# An antibody Fv against a rhodanese domain

The binder covered a mostly helical surface of a rhodanese domain-containing protein from Pseudomonadota, where hydrophobic side chains lay among charged and polar ones. All structures and binding changes here were computed by a model, not measured.

Target: MNASDRIPYQCISPVQAVELLRQEVSLTIFDVRDLVSYRQGHIEGAAQLSEERVLAWIKRLPKEQPLLIYCYHGNASQTYAQMFSDFRFQRVFSVDGGYEKLVAALA

Starting Fv: VH: QVQLQESGPGLVKPSETLSLTCTVSGFDIEDSLWHWVRQAPGKGLEWLGVINDTGNIDYNTPFTSRLTISVDTSKNQFSLKLSSVTAADTAVYYCARRFLSYFDHWGQGTLVTVSS VL: EIVLTQSPDFQSVTPKEKVTITCRASQSVGYNFHWYQQKPDQSPKLLIKHASTLDSGIPSRFSGSGSGTDFTLTINSLEAEDAATYYCQQHNNQPITFGQGTKLEIK

Folding the sequences together gives this model.
Amino acid sequence: MNASDRIPYQCISPVQAVELLRQEVSLTIFDVRDLVSYRQGHIEGAAQLSEERVLAWIKRLPKEQPLLIYCYHGNASQTYAQMFSDFRFQRVFSVDGGYEKLVAALA
Amino acid sequence: QVQLQESGPGLVKPSETLSLTCTVSGFDIEDSLWHWVRQAPGKGLEWLGVINDTGNIDYNTPFTSRLTISVDTSKNQFSLKLSSVTAADTAVYYCARRFLSYFDHWGQGTLVTVSS
Amino acid sequence: EIVLTQSPDFQSVTPKEKVTITCRASQSVGYNFHWYQQKPDQSPKLLIKHASTLDSGIPSRFSGSGSGTDFTLTINSLEAEDAATYYCQQHNNQPITFGQGTKLEIK
């Protein structure tokens, strides 16, 4: 019963993520890679997200806020996406292929 | 700094309701995901269910007709009621916090024995 | 429901040995796979999260590997305090499930 009340996150392709980045004026972007990688380069406007920070973001953001989450390869981003979905966020996206594929699609 | 503590009667008669409370300190209960897990003596761990900050509840399938999980934010507590208990419900009951997909904090557990 | 099958159920071990415990999932759990240690009369303690990441404060003699369906917990140079029961756990799918446990005893 309870699983049907949860809005699942969506895994999207890098191309779909680029479209979202270009079209959504209020998109929140999370980079769940380590801080060193984030500082070496990240998607413009992305906030670094970590285990220490995710609950604060969940408390701060409205549930309607569209969220795009990426990591190195598209695996860890799904774990974080699930966390937001468990708190009933309505539009949560995980990027397949991670940062490198996303950057390649932006080029 | 986050602590969870189970409390409740350690002995429950068959056919009655097992009732436990988990008191959370060091963290606001409405800001996380809270679970009950039990362990029959000498056996493995069994997930019972979860409650989130909005009261959305998910129960493990065998327990859907007997289990109620509730939250009391004013006391920073969440609770478990398991109705119609039998000897098979004798176990150590743990409350636990889920972070992402893992349990990062556990209570110390409380043994509940179902016996006449 | 995803069934986690651990091997072995029980192992009598000598200090300083390398110990390997396996867990097989009935279907892929990705990185939503974790290991716990439970000493007698204690609650479970998180050891390894996301298959291979040691939780804070866990000694480096513990390691985890694997992905998808086949996972391994390794203790390099066992210590007497490592005598405990070890459980794997998944939350790729609900219900959350645990392996049946692997008990390690010191010879």

Numbering is sequential along each chain. The heavy chain covered target Leu55, Tyr80, Met83 and Phe87, and formed salt bridges with target Lys59 and Asp86. The light chain met target Glu51, Asn75 and Thr79. Each mutant was made from, and compared with, the best design so far, called the reference.

## The heavy loops around target Asp86 and Phe87

Heavy D53Y/R98Y replaced an aspartate that grazed target Phe87 and an arginine paired with target Asp86. When it was introduced, predicted binding declined sharply. No reliable pose emerged, leaving the lost salt bridge only a possible cause.

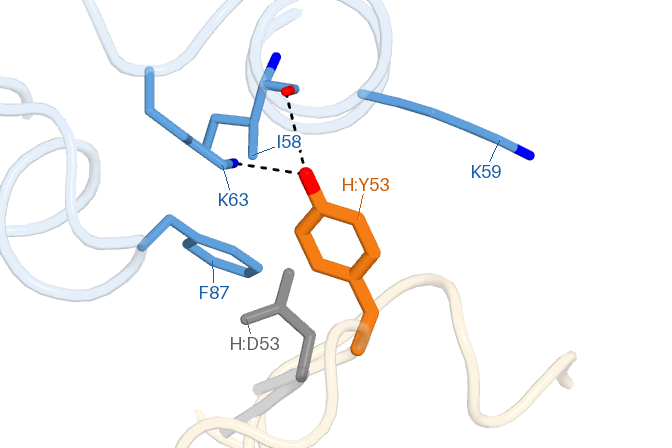
Heavy D53Y, with the old side chain gray, the new one orange, and target Ile58, Lys59, Lys63 and Phe87 blue. Throughout, dashed lines are the polar contacts of just the one model drawn; the text goes by what most predictions agree on, which may be fewer bonds.

In heavy N52D/I57K/F103L, Asn52 had hydrogen-bonded to the backbone of target Asp86, Ile57 had brushed target Asn2, and Phe103 had lacked a steady contact. The model gave much looser binding and could not place the Fv. A new carboxylate beside target Asp86 may have been repelled.

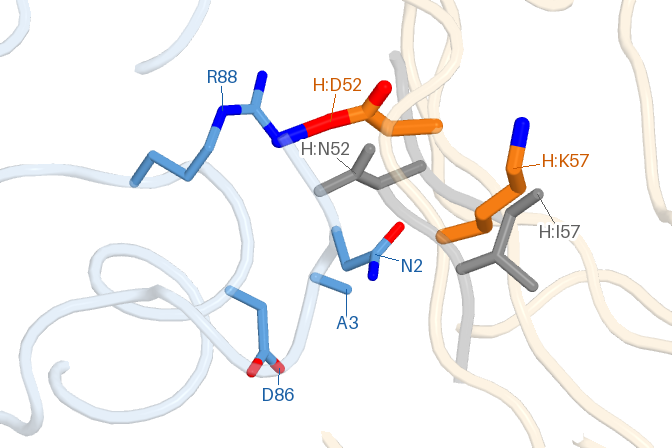
Heavy N52D/I57K near target Asn2, Ala3, Asp86 and Arg88.

Heavy D53E/S101T enlarged residues that skimmed target Phe87 and Thr79, respectively. Its computed affinity came out far behind the reference. The pose was uncertain, and no contact explained the cost of such conservative edits.

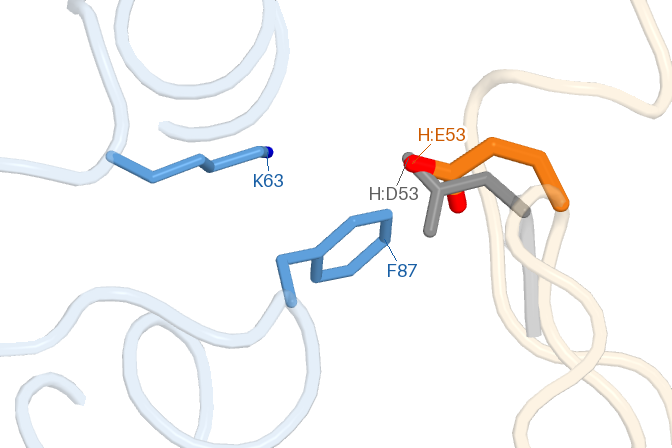
Heavy D53E, laid onto the earlier pose, near target Lys63 and Phe87.

Heavy N52V removed the hydrogen bond to target Asp86, while light G30I/N92Q changed residues without steady contacts. The predicted effect was favorable, and this mutant became the reference. Heavy Val52 packed against target Asp86, light Ile30 just reached target Asn75, and light Tyr31 gained contact with target Thr79. Added packing plausibly outweighed the lost bond, though no edit was isolated.

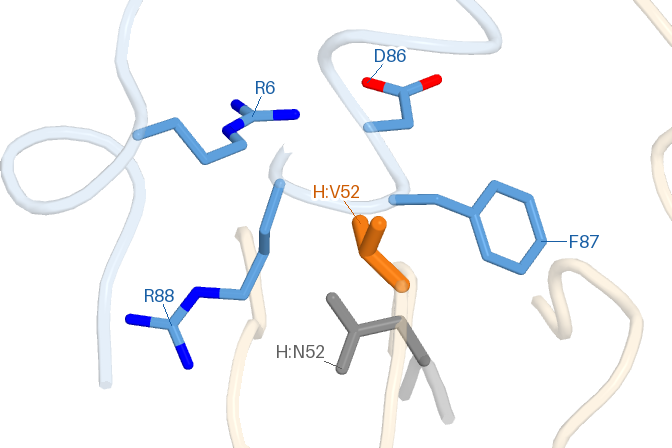
Heavy N52V near target Arg6, Asp86, Phe87 and Arg88.

Heavy D53M/D58Q/R98H altered Asp53, now against target Arg88, and the salt bridges from Asp58 to target Arg6 and Arg98 to target Asp86. Modelled binding held steady, and the edits were not kept. Met53 lay against target Phe87 and Gln58 against target Arg6, while His98 found no lasting partner. New packing may have offset the lost ion pairs.

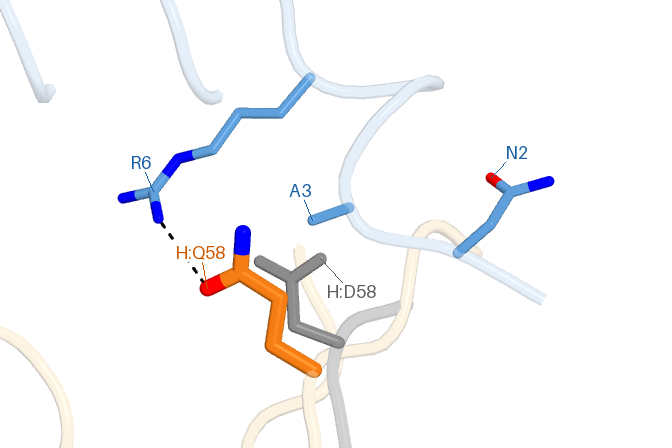
Heavy D58Q near target Asn2, Ala3 and Arg6.

## The helical face and its borders

Heavy L33D/G55T came with light Y31W. The leucine had rested on target Phe87, the glycine on nothing consistently, and the tyrosine on target Ala76 and Thr79. Much looser binding was predicted, without a dependable pose. Burying a charge against a phenyl ring was one likely penalty.

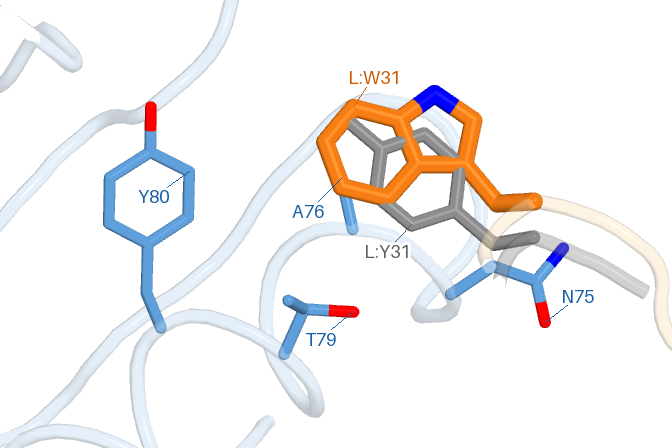
Light Y31W near target Asn75, Ala76, Thr79 and Tyr80.

Heavy S32K/D53K put lysines where serine had grazed target Phe87 and aspartate had met target Arg88. Expected affinity fell far behind. With no settled pose, repulsion by Arg88 remained a conjecture.

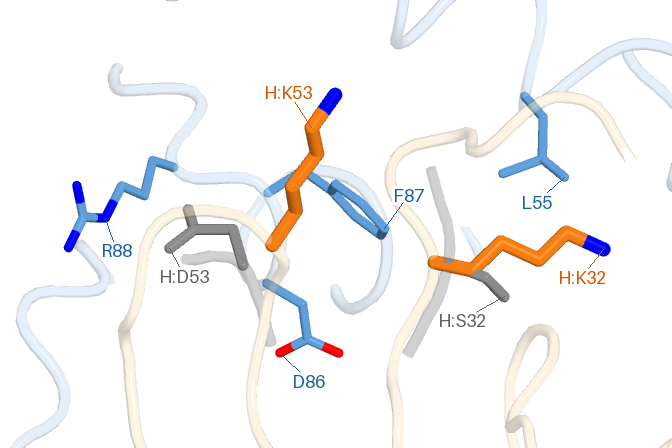
Heavy S32K/D53K near target Leu55, Asp86, Phe87 and Arg88.

Heavy V52L lengthened the side chain against target Asp86, and light N32T replaced a hydrogen-bond partner of target Thr79. The computed effect was unfavorable. Leucine kept the packing but threonine scarcely reached Thr79, suggesting that the missing bond mattered.

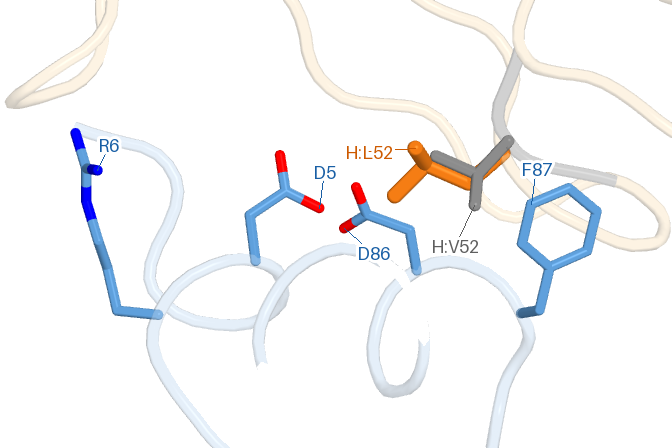
Heavy V52L near target Arg6, Asp86 and Phe87.

Heavy L100R/Y102F changed a leucine nestled among target Glu51, Thr79, Tyr80 and Met83, and a tyrosine hydrogen-bonded to Glu51. Predicted binding declined. The arginine retained only Thr79, the phenylalanine disengaged, and the pose shifted, separating heavy Asp31 from target Lys59. Both a charge in this largely nonpolar site and the missing hydroxyl could have contributed.

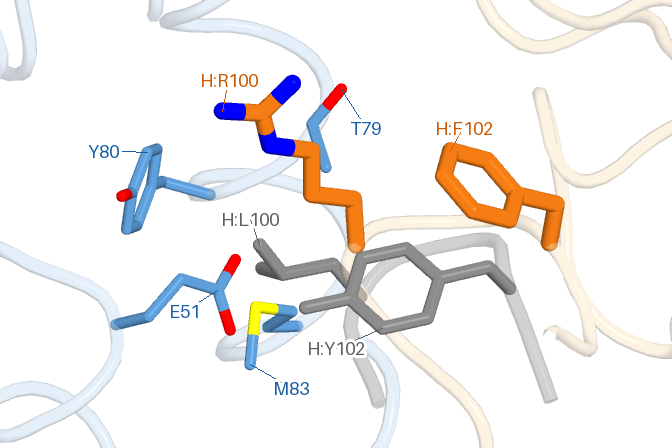
Heavy L100R/Y102F near target Glu51, Thr79, Tyr80 and Met83.

## CDR-H2 and the target's loops

Heavy D58E extended the partner of target Arg6, and light I30L reshaped a residue brushing target Asn75. The model showed steady binding, so the reference stood. Glutamate preserved the salt bridge, apparently tolerating the extra length, and leucine settled against Asn75.

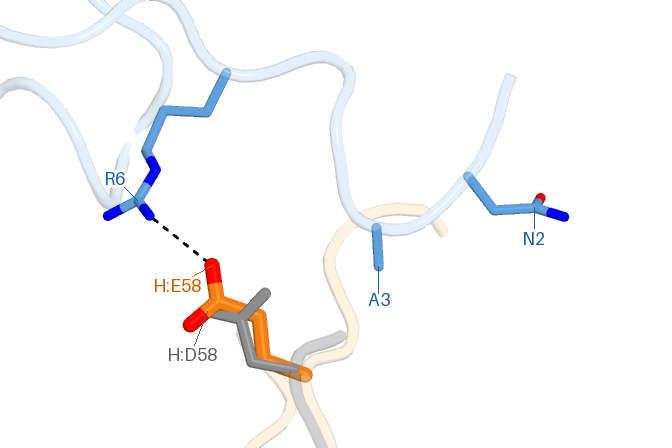
Heavy D58E near target Asn2, Ala3 and Arg6.

Heavy V52S/I57Y replaced the valine on target Asp86 and an isoleucine skimming target Asn2 and Ala3. Modelled affinity came out behind. Tyrosine packed against Asn2, but serine made no stable contact and heavy Asp58 lost its bridge to target Arg6, probably a poor exchange.

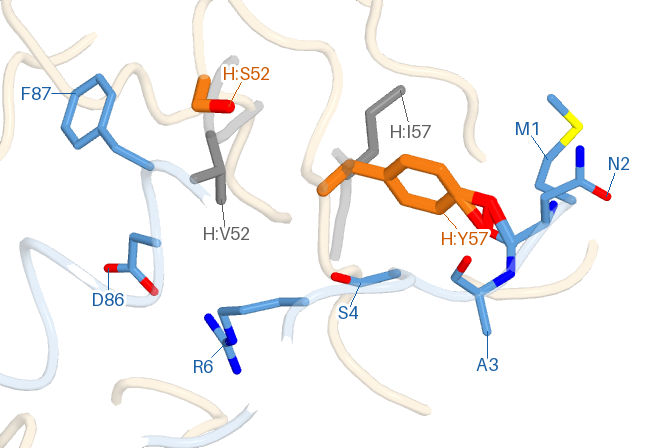
Heavy V52S/I57Y near target Asn2, Ala3, Arg6 and Asp86.

In heavy N56S/F99I, the asparagine had leaned on target Arg88, and the CDR-H3 phenylalanine on target Glu51, Val54, Leu55 and Met83. The predicted effect was strongly favorable, making this the reference. Ser56 hydrogen-bonded to Arg88, Ile99 kept Glu51 and Leu55, and light Lys49 added packing on Glu51. The smaller side chains may have allowed a closer fit, though their contributions were not separated.

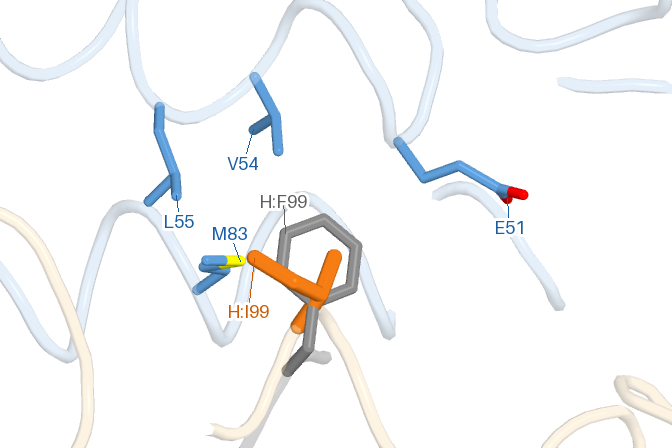
Heavy F99I near target Glu51, Val54, Leu55 and Met83.

## The loops over target Leu55, Thr79 and Phe87

Heavy D31F/S32N/I99F replaced the aspartate paired with target Lys59, a serine grazing target Leu55 and Phe87, and the isoleucine on target Glu51 and Leu55. Computed binding declined. Phe31 touched Lys59 without pairing charges, Asn32 stayed marginal, and Phe99 regained its former contacts. The pose shifted, and heavy Phe27, heavy Leu33 and light Lys49 lost packing, which probably added to the cost of the broken bridge.

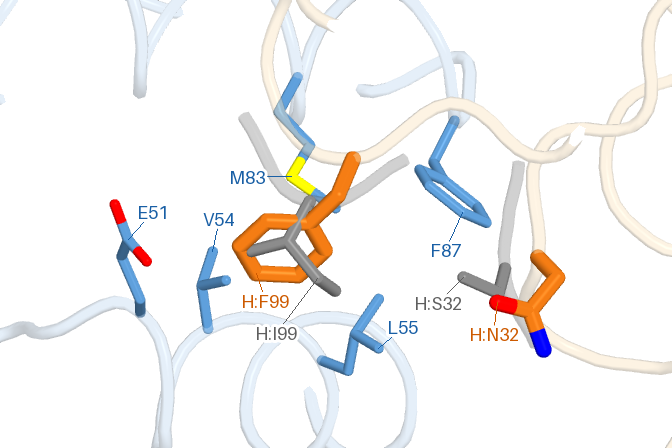
Heavy S32N/I99F near target Glu51, Leu55, Met83 and Phe87.

Heavy S32N/T54K changed that same serine and a threonine without steady contacts, while light Y31I removed the ring on target Ala76 and Thr79. Looser binding was predicted. Heavy Asn32 stayed marginal, heavy Lys54 just reached target Arg88, and light Ile31 lost hold, perhaps lacking the ring's reach. Heavy Phe27 and light Lys49 also lost packing.

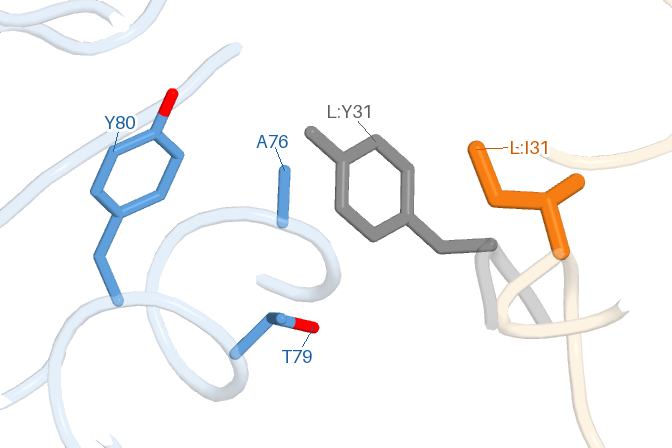
Light Y31I near target Ala76, Thr79 and Tyr80.

Light Y31I/Q94G removed the same ring, along with a glutamine that had no regular partner. Expected affinity came out far behind. Neither new residue engaged, and light Lys49 lost packing, although heavy Ile57 gained a backbone hydrogen bond to target Ala3. The ring was again implicated, but the contacts did not explain the larger drop.

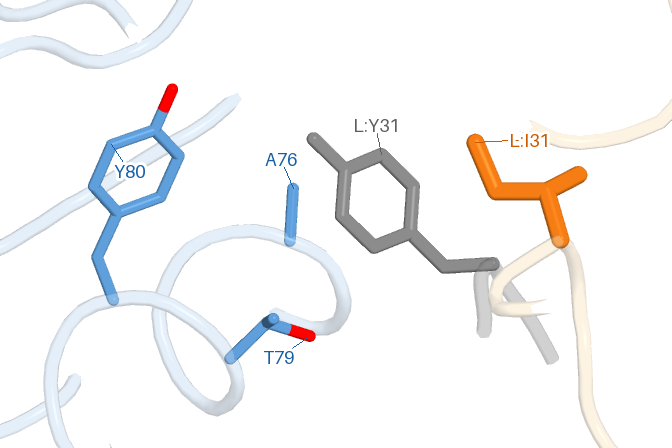
Light Y31I beside target Ala76, Thr79 and Tyr80.

Heavy L33Q/S56W with light Y31L replaced the leucine on target Met83 and Phe87, the serine bonded to target Arg88, and that tyrosine again. The modelled effect was unfavorable. In a shifted pose, glutamine met target Leu55 and Phe87, tryptophan target Met1 and Phe87, and leucine target Asn75. Target Lys59 switched from heavy Asp31 to heavy Asp53. The new contacts seemingly failed to make up for the old.

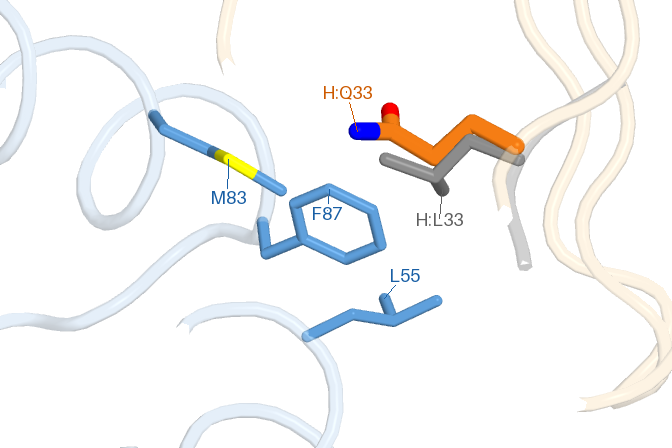
Heavy L33Q near target Leu55, Met83 and Phe87, with the old binder laid onto the new pose.

Heavy D31F/I99F changed the partners of target Lys59, Glu51 and Leu55, this time leaving heavy Ser32 alone. Predicted binding declined sharply. Both rings packed as before, but the salt bridge vanished, as did packing of heavy Leu33 on target Met83 and light Lys49 on target Glu51. The bulkier Phe99 may have displaced these neighbors. Contacts did not explain the milder loss with S32N.

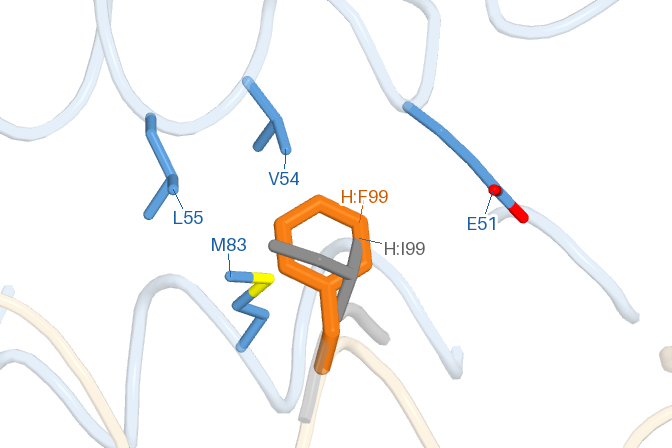
Heavy I99F near target Glu51, Val54, Leu55 and Met83.

Heavy D53Y/T54L/R98L replaced an aspartate brushing target Phe87, an unengaged threonine, and the arginine paired with target Asp86. The model gave looser binding. Tyr53 packed against target Lys63 and Phe87, but neither leucine held a contact, so the lost bridge was a plausible cause.

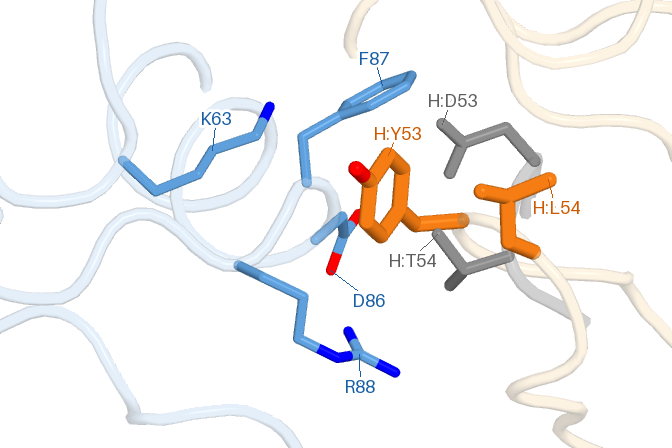
Heavy D53Y/T54L near target Lys63, Asp86, Phe87 and Arg88.

## The interface as a whole

The best design carried heavy N52V/N56S/F99I and light G30I/N92Q, and was predicted to bind far better than the start. In its confidently modelled interface, heavy Val52 rested on target Phe87.

Final Fv: VH: QVQLQESGPGLVKPSETLSLTCTVSGFDIEDSLWHWVRQAPGKGLEWLGVIVDTGSIDYNTPFTSRLTISVDTSKNQFSLKLSSVTAADTAVYYCARRILSYFDHWGQGTLVTVSS VL: EIVLTQSPDFQSVTPKEKVTITCRASQSVIYNFHWYQQKPDQSPKLLIKHASTLDSGIPSRFSGSGSGTDFTLTINSLEAEDAATYYCQQHQNQPITFGQGTKLEIK

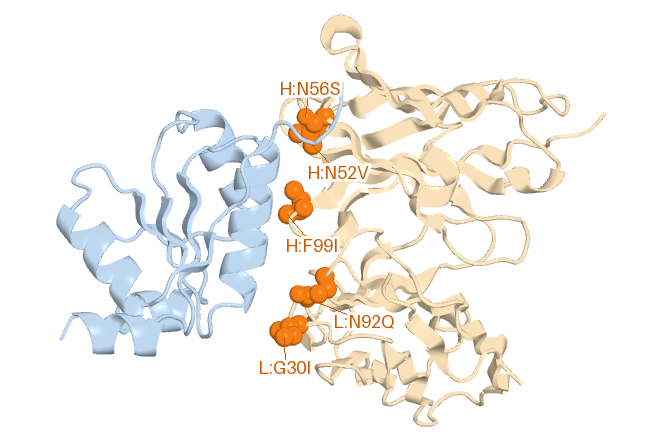
The final complex, with the target pale blue, the binder pale orange, and side chains differing from the start as orange spheres.

Because edits came in groups, preferences at single positions remain inferences. The predictions favored an aliphatic core of heavy Leu33, Val52, Ile99 and Leu100 over target Leu55, Tyr80, Met83 and Phe87. Beside it, they favored light Tyr31 and Asn32 on target Thr79, and every mutant replacing either fell behind.

Around that core, they favored complementary polar partners: heavy Asp31 for target Lys59, a small hydrogen-bonding heavy Ser56 for target Arg88, and heavy Tyr102 and light Lys49 for target Glu51. An acid at heavy 58 suited target Arg6 and heavy Arg98 suited target Asp86, although one mutant gave up both bridges without predicted loss.

The predictions argued against new charges in the core, phenylalanines together at heavy 31 and 99, and trading established contacts for extra packing at the edge.